Target, a biotin/lipoyl attachment domain-containing protein (possibly a single domain of it) from an unclassified Desulfotomaculum: MGKPVNAPMAGKILEIFVKVGDRVKKNDAIVMMETMKMNVRMFAPEDGIVKTVNVSPMENVKVNTTLITLG

Starting binder, an antibody Fv: VH: EVKLVESGGGLVKPGGSLKLSCTASGITIRNAEMSWVRQIPEKRLEWVASIISPRYIQYPDSVKGRFTISRDNVRNILYLQMSSLRSEDTALYYCARSYALDYWGQGTLVTVSS VL: DIVMTQAAFSNPVTLGTSASISCRSTKSVLDILGIDSLYWYLQKPGQSPQLLIYQGSNRASGVPDRFSSSGSGTDFTLRISRVEAEDVGVYYCAQDLSPPVTFGGGTKLEIK

Predicted starting complex, target first:
Amino acid sequence: MGKPVNAPMAGKILEIFVKVGDRVKKNDAIVMMETMKMNVRMFAPEDGIVKTVNVSPMENVKVNTTLITLG
Amino acid sequence: EVKLVESGGGLVKPGGSLKLSCTASGITIRNAEMSWVRQIPEKRLEWVASIISPRYIQYPDSVKGRFTISRDNVRNILYLQMSSLRSEDTALYYCARSYALDYWGQGTLVTVSS
Amino acid sequence: DIVMTQAAFSNPVTLGTSASISCRSTKSVLDILGIDSLYWYLQKPGQSPQLLIYQGSNRASGVPDRFSSSGSGTDFTLRISRVEAEDVGVYYCAQDLSPPVTFGGGTKLEIK
Repeated sequence: MGKPVNAPMAGKILEIFVKVGDRVKKNDAIVMMETMKMNVRMFAPEDGIVKTVNVSPMENVKVNTTLITLG
Repeated sequence: EVKLVESGGGLVKPGGSLKLSCTASGITIRNAEMSWVRQIPEKRLEWVASIISPRYIQYPDSVKGRFTISRDNVRNILYLQMSSLRSEDTALYYCARSYALDYWGQGTLVTVSS
Repeated sequence: DIVMTQAAFSNPVTLGTSASISCRSTKSVLDILGIDSLYWYLQKPGQSPQLLIYQGSNRASGVPDRFSSSGSGTDFTLRISRVEAEDVGVYYCAQDLSPPVTFGGGTKLEIK
């Protein structure tokens, strides 16, 4: 099971910068969200390999929705 | 480990052009937000471009329309195309990863002088 | 644009004592998640800037715990306890809350 990276707020997914299988470094950008009419970048909390991508562009998400999982 | 190496600086007359390169290793620049930051002689640091994806490219007003950031994801190289250069563009140009600017190259010097 | 202001020089310090460097912004750098988008860098003579502190108070990897940052919103202080000769250089603050990313003018740490 991969470690989830969750949305900190409700919002809309604007772009997903990673794909399943990508190796990421801590602080790589993974998702761009729109929340409260602002663009907010979401970052990888640690080094890892993207195991799943759990959201789609233009999807509305709630707080704690899993965006990706890392292994 | 992450290593960033800039090249392509040099002496150019006002109105001229240069293309800077930054060769990256230890990160895949397709997955990173990358920036160019310049340091004006004396002390000033100034952000001049960022790219996260083709849809998310940003410039400050001081260089917008004159500078173009791009990258080659196959060769893992970040570029800065500079045109219509002015004396105020004279600086040491660093390549950096944008989140927190936590990895910096050594810089490449651009001198714009008549 | 958010303007970041630093004094150009710190008070000279004796090795082994503490130094403080101030940074002020013209607008709050606190983001909607409650995190200060405030960063500190050290540029040692002849070197590239290196990250010391990110997101207000977090030390970057490999930075000794004698470096710390305090403050919130518009006023921030970098404190260096037990100053060593290797700490000499110029310290910059920066904000990344809203474009353009902006830096303070730098504060030179001097050893007496």

The site spanned strand residues L14, E15, D22, R23, V24, M32, T35, M38, N39, V40, R41 and F43, and loop residues P8, M9, F17, V18, K25 to A29 and M36. Target residues appear here without a prefix, while H: and L: mark the binder's heavy and light chains, each numbered sequentially. Nothing was measured in the lab: every structure and every effect on binding was a computational prediction.

In the starting model, H:E33 and L:D96 formed salt bridges with R41, H:R97 with D28, and H:R30 with D22. CDR-H2 gathered around F17, H:Y99 lay against N27 and F43, and CDR-L1 met P8, M9 and M38. This design was the first baseline, and each trial was built on and compared with the baseline of the time.

Trial 1, H:E33→D / L:I32→T, ranked far worse than the baseline. The variant had no reliable pose, so only the old contacts could be read. H:E33 in CDR-H1 had paired with R41, and aspartate offered the same charge with one methylene less reach. L:I32 in CDR-L1 had rested on M9 and M38, greasy partners for a smaller, more polar threonine. Either swap could have caused the drop.

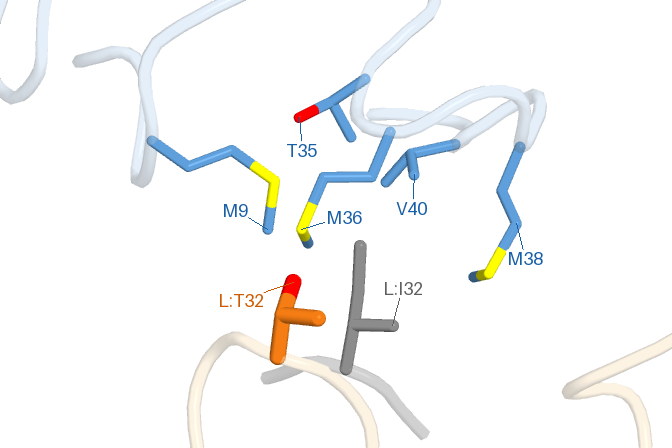
L:I32→T near target M9, M36, M38 and V40, with the old side chain gray, the new one orange and target residues blue. In every panel, a dashed line is a polar contact in that particular model; a bond that most other predictions lack is treated as absent in the text.

Trial 2, H:Y99→E / L:L33→S, scored far below the baseline and could not be placed on the target with confidence. H:Y99 in CDR-H3 had covered N27 and F43, and L:L33 in CDR-L1 had leaned on P8 and M9. A carboxylate and a small hydroxyl were probably poor substitutes against the largely nonpolar parts of these surfaces.

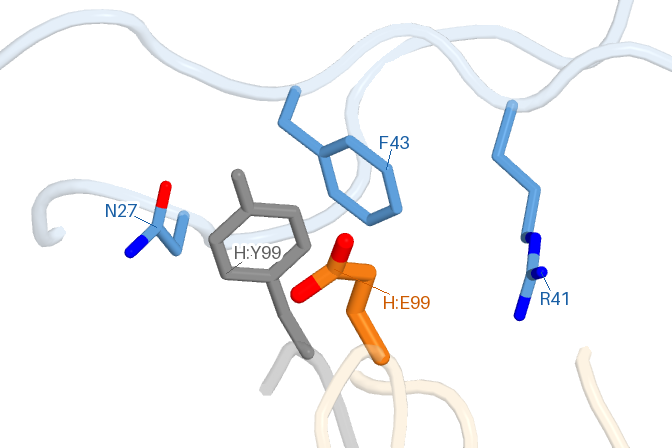
H:Y99→E with target N27, R41 and F43.

Trial 3 combined H:I52→F / H:Y56→F in CDR-H2 and ranked worse. No dependable pose emerged. H:I52 had fitted against F17 and R41, where a rigid ring may have been too bulky. H:Y56, which had touched E15, F17 and M32, gave up only its hydroxyl.

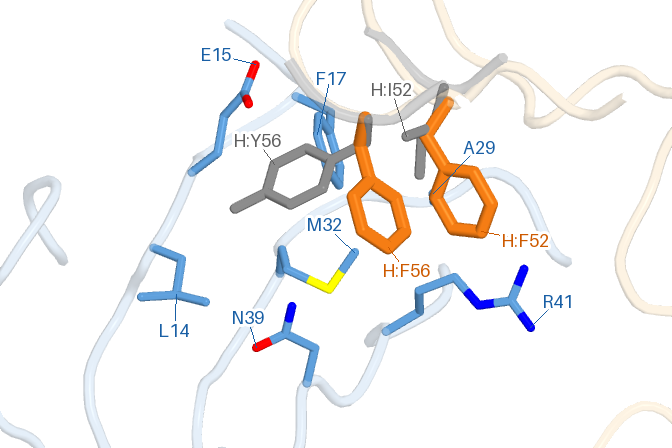
H:I52→F and H:Y56→F, with the variant laid onto the earlier design's pose, near target E15, F17, M32 and R41.

Trial 4, H:N31→H / H:Y56→F, was expected to enhance affinity. In CDR-H1, H:N31 had only grazed F17, V18, D22, R23, D28 and A29. Histidine settled against V18, D22 and D28, hydrogen-bonded to D22, and made a backbone-to-backbone hydrogen bond with A29. A flat ring that can also donate hydrogen bonds seemed well suited to this partly acidic, partly nonpolar patch. H:F56 kept the tyrosine's partners and added L14.

The credit could not be divided, but the presence of H:F56 here made H:I52→F the likelier liability in trial 3. Both swaps entered the baseline.

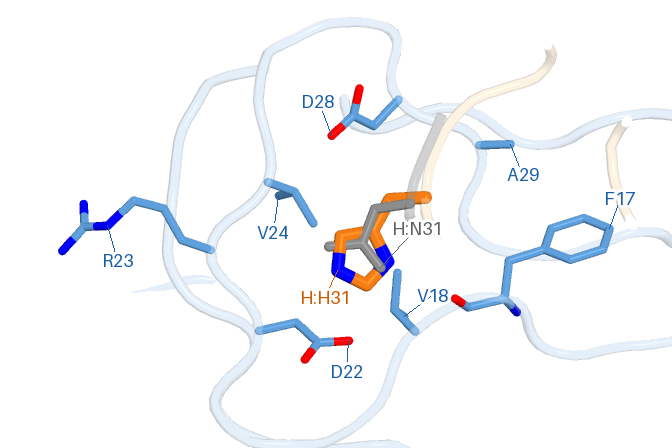
H:N31→H among target V18, D22, D28 and A29.

With H:S53→A / H:Y99→T, trial 5 scored below the new baseline. Alanine in CDR-H2 still touched F17 but had no hydroxyl for the hydrogen bond to E15, which now formed a salt bridge with H:R55. H:T99 stayed on N27 and F43 and added a hydrogen bond to the N27 backbone. The new polar contacts apparently did not repay the lost serine bond, the smaller surface offered to F43, or both.

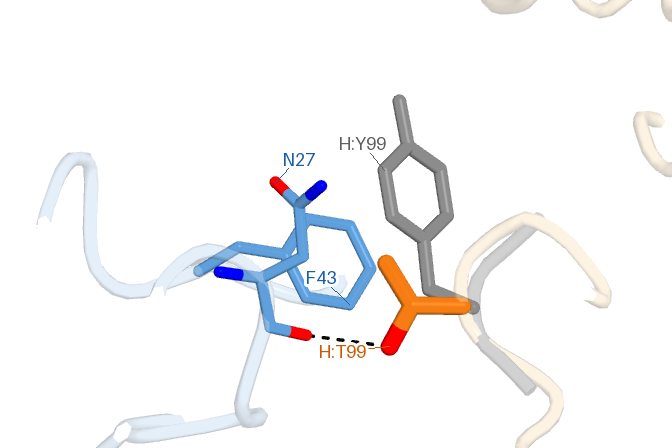
H:Y99→T beside target N27 and F43.

Trial 6, H:R30→N / H:F56→L, ranked about level with the baseline. In CDR-H1, H:R30 had paired with D22 while sitting close to the like-charged K19, and asparagine did neither. H:L56 only brushed L14 and M32, where the ring had also covered E15 and F17.

The pose shifted. H:I27 left K25 and H:H31 lost its packing on D22 and D28, while H:E33 reached F17, H:S53 pressed against E15 and H:R55 formed a salt bridge with E15. Gains and losses may have cancelled, and the baseline was kept.

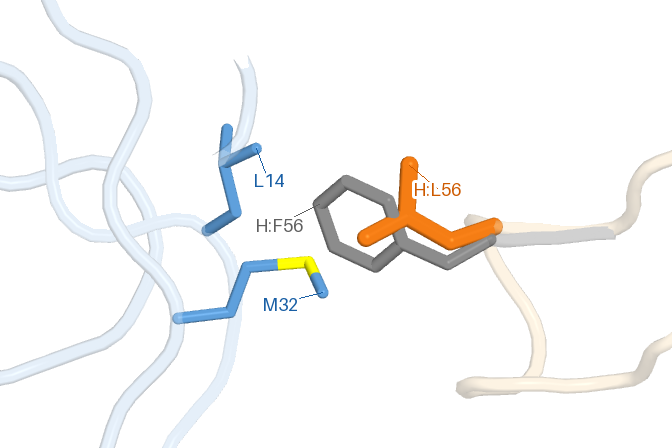
H:F56→L near target L14 and M32, with the old binder laid onto the new pose.

Trial 7, H:H31→N / H:A32→S, was expected to reduce affinity. The restored asparagine kept the backbone bond with A29, touched D22 and V24, and bonded to the R23 backbone. It lacked the histidine's packing on V18 and D28 and its hydrogen bond to D22. H:S32 gained a hydrogen bond to D28, which alanine had hardly reached. The result agreed with trial 4 in favoring histidine, though the serine could also have carried a cost.

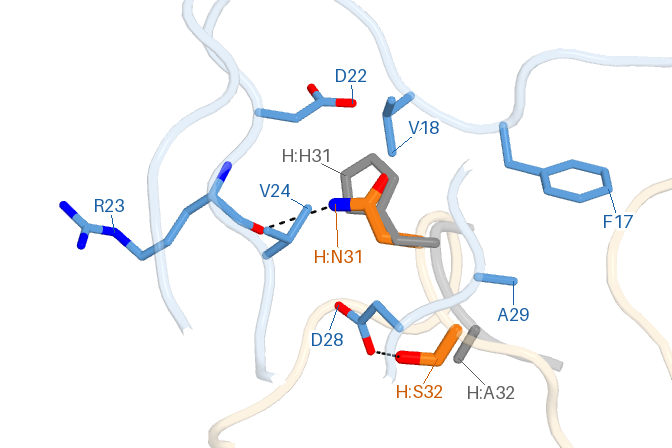
H:H31→N and H:A32→S with target V18, D22, R23, V24, D28 and A29.

In trial 8, H:Q58→D / L:N58→I ranked better. Neither position, in CDR-H2 and CDR-L2 respectively, held a lasting contact with the target before or after, so the contacts did not explain the gain. Both swaps were carried forward.

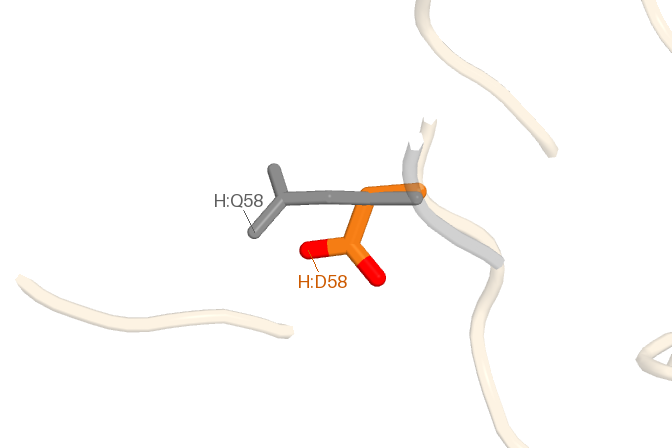
H:Q58→D, with no target residue close enough to draw.

Trial 9, H:H31→Y / H:E33→D / H:R97→G, scored far below the baseline and gave no trustworthy pose. Tyrosine may have been too large for the histidine's niche among V18, D22, V24 and D28. Aspartate shortened the reach toward R41, as in trial 1. Glycine in CDR-H3 removed the arginine that had paired with D28, touched N27 and bonded to the K26 backbone. With so much disturbed at once, no single swap could be blamed.

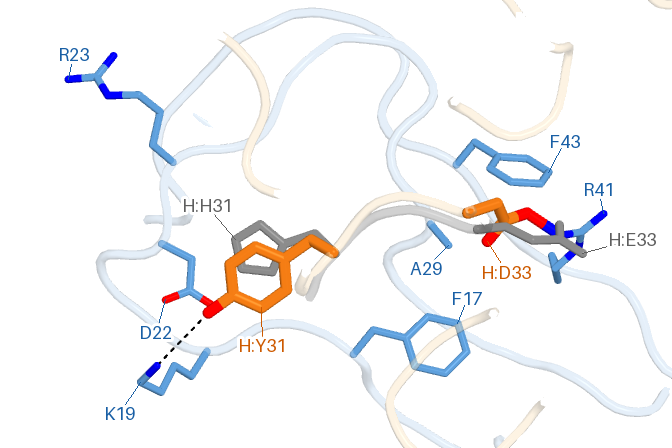
H:H31→Y and H:E33→D near target F17, D22, A29 and R41.

Trial 10, H:L101→F / L:L97→V, scored above the baseline. These CDR-H3 and CDR-L3 positions had no stable contact with the target in either form. Elsewhere, L:I32 gained V40 and H:F56 slipped off F17. Altered packing within the Fv may have adjusted the loops, but that was only an inference. The pair joined the baseline.

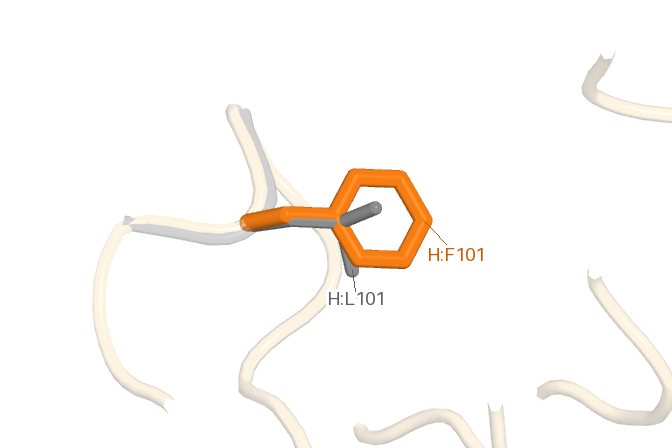
H:L101→F, with no target residue within drawing range.

For trial 11, H:T28→S / H:S98→G / L:S37→A, the expected effect was enhanced affinity. All three swaps trimmed side chains, in CDR-H1, CDR-H3 and CDR-L1, and none of the positions engaged the target steadily before or after. H:H31 gained a hydrogen bond to the F17 backbone, and H:F56 returned to F17. Meanwhile H:V2 left K25, H:I52 left A29, and the salt bridge from H:R30 to D22 disappeared.

The smaller residues perhaps let the loops seat differently. As in trial 6, the H:R30 salt bridge looked dispensable. This variant became the baseline.

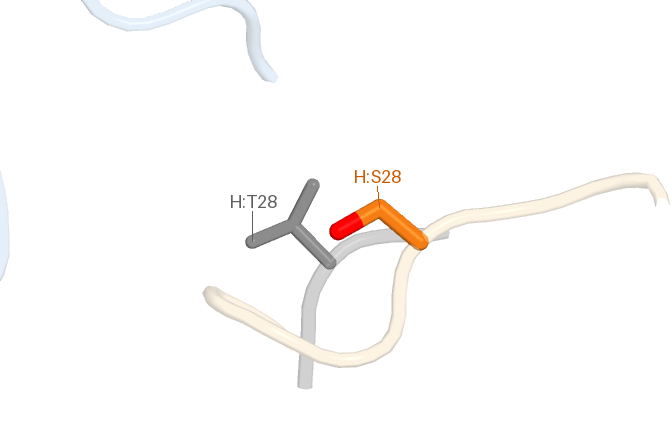
H:T28→S, with no target residue near enough to show.

Trial 12, H:A32→Y / L:L33→I, ranked far worse. H:A32 had sat at the edge of D28, yet the much larger tyrosine found no steady partner. L:I33 lay on V40, M42 and F43, away from the leucine's place on P8 and M9. H:H31 lost V18 and its bond to the F17 backbone, and H:I27 lost K25.

New contacts from H:S53 and H:R55 to E15, and from H:Y99 to the N27 backbone, did not make up for this. Bulk beside the histidine, or the changed branching in CDR-L1, may have unseated the loops.

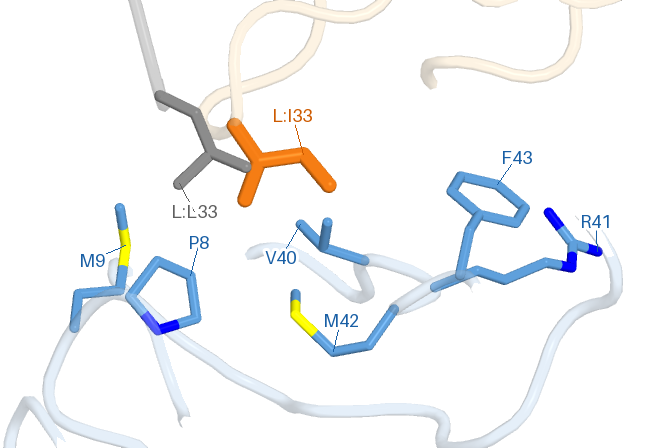
L:L33→I with target P8, M9, V40, M42 and F43.

Trial 13, H:A32→T / L:I32→D, was expected to reduce affinity sharply. H:T32 remained only marginally in touch with D28, but neighboring H:H31 lost V18 and its hydrogen bonds to D22 and the F17 backbone. L:I32 had been nestled against M36, M38 and V40. Aspartate kept only M38 of these, turning to K37 and a hydrogen bond with T35. As in trial 1, a polar residue seemed a poor match for this hydrophobic patch, although the disturbance in CDR-H1 was an equally plausible cause.

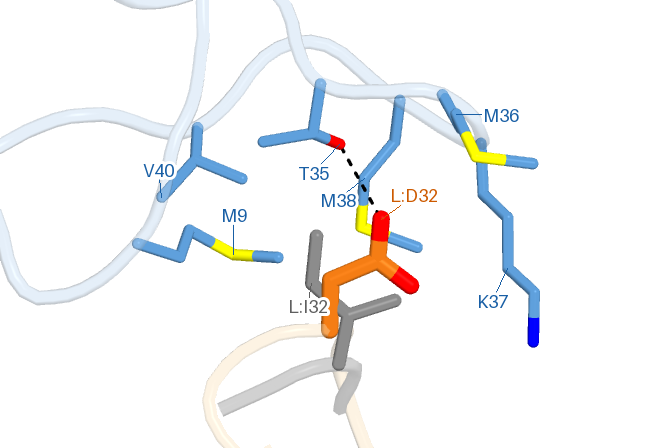
L:I32→D near target T35, M36, K37, M38 and V40.

H:Y99→K / L:Y54→Q, in trial 14, scored far below the baseline. Lysine still lay along N27 and F43 and made a backbone-to-backbone bond with N27. The framework residue L:Y54 had only skimmed K26 and N27, whereas glutamine hydrogen-bonded to N27. L:I32 lost V40. The contacts alone did not account for so large a fall, but flexible polar chains may have filled the space less well than the aromatic rings.

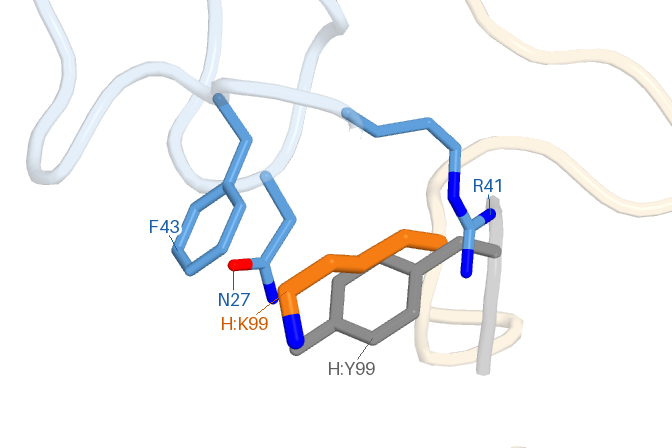
H:Y99→K near target N27, R41 and F43.

Trial 15, H:S53→T / L:D96→N, ranked worse. Threonine stayed on F17 but lost the bond to E15 despite having a hydroxyl, perhaps because its methyl group constrained the orientation. In CDR-L3, asparagine kept roughly the shape of L:D96 without its charge, and the salt bridge to R41 faded to a glancing contact. Either loss could have explained the result.

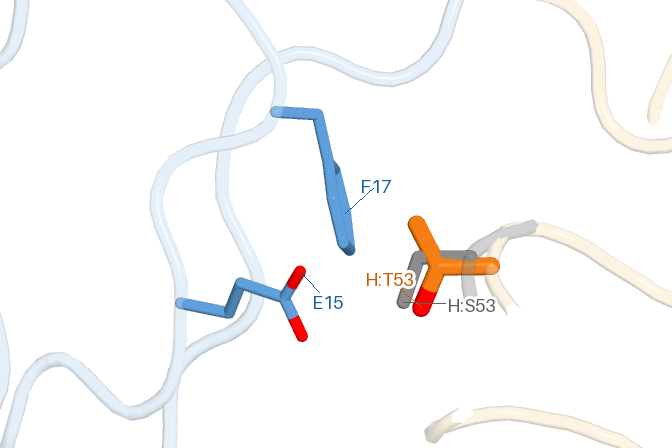
H:S53→T beside target E15 and F17.

Trial 16, H:R97→F / L:D96→T, was expected to reduce affinity. Phenylalanine could not replace the salt bridge to D28 and found no stable contact of its own, while threonine scarcely reached R41. Each swap left a target charge without one of its counter-charges, which was the likely cost.

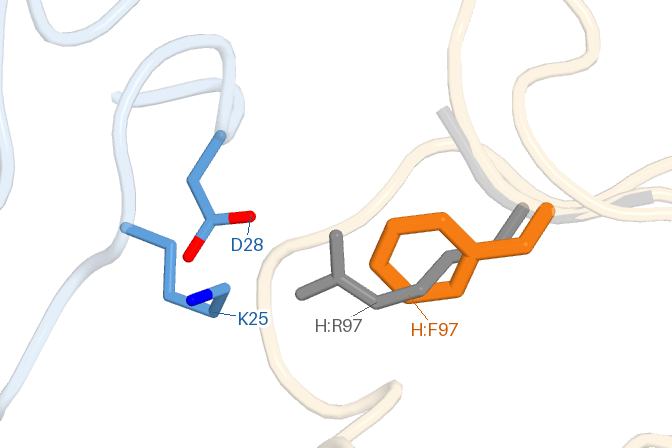
H:R97→F near target K25 and D28.

Trial 17, H:Y99→V / L:Y54→F, ranked far worse. Valine still touched F43 but no longer reached N27. L:F54 made the same faint contact with K26 and N27 as tyrosine had. The visible loss was therefore at H:99, though a role for the missing L:Y54 hydroxyl could not be excluded.

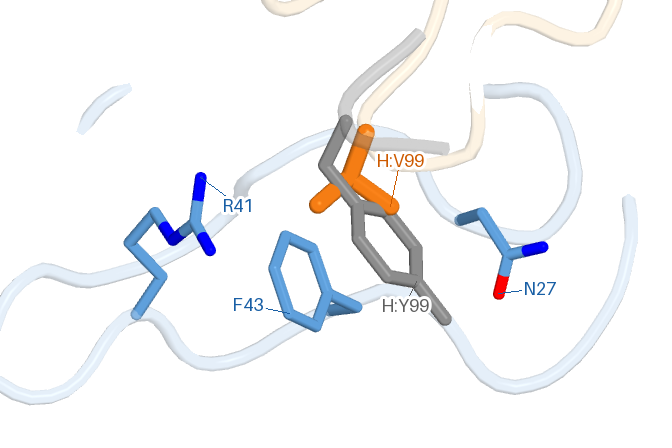
H:Y99→V with target N27, R41 and F43.

The best design overall was the one from trial 11: VH: EVKLVESGGGLVKPGGSLKLSCTASGISIRHAEMSWVRQIPEKRLEWVASIISPRFIDYPDSVKGRFTISRDNVRNILYLQMSSLRSEDTALYYCARGYAFDYWGQGTLVTVSS VL: DIVMTQAAFSNPVTLGTSASISCRSTKSVLDILGIDALYWYLQKPGQSPQLLIYQGSIRASGVPDRFSSSGSGTDFTLRISRVEAEDVGVYYCAQDVSPPVTFGGGTKLEIK

It carried H:T28→S / H:N31→H / H:Y56→F / H:Q58→D / H:S98→G / H:L101→F / L:S37→A / L:N58→I / L:L97→V. It ranked far better than the starting design, and its predicted interface was confident.

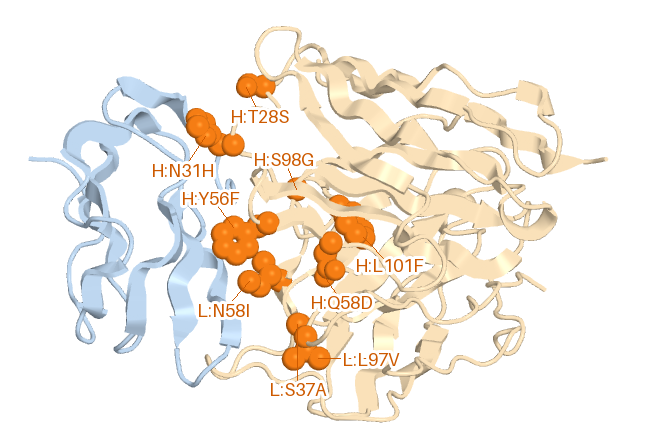
The whole final complex, with the target pale blue, the binder pale orange and side chains that differ from the start shown as orange spheres.

Because swaps always came in groups, the preferences at single positions remained inferences. Among the polar contacts, the predictions favored glutamate at H:33 and aspartate at L:96 converging on R41, arginine at H:97 facing D28, and serine at H:53 bonding to E15. They also favored histidine at H:31, which packed among V18, D22, V24 and D28 and hydrogen-bonded to D22 and the target backbone, with a small alanine beside it at H:32.

For packing, they favored isoleucine at H:52 against F17 and R41, phenylalanine at H:56 across L14, E15, F17 and M32, and tyrosine at H:99 over N27 and F43. In the light chain they favored isoleucine at L:32 on M36, M38 and V40, and leucine at L:33 on P8 and M9. Swaps outside the contact surface also helped, for reasons the contacts left unclear.

The predictions disfavored designs that shortened or neutralized the partners of R41 and D28, enlarged H:32 or H:52, put polar residues on the CDR-L1 hydrophobic contacts, or removed the ring at H:99. Even when such variants gained a new hydrogen bond, they ranked below the baseline.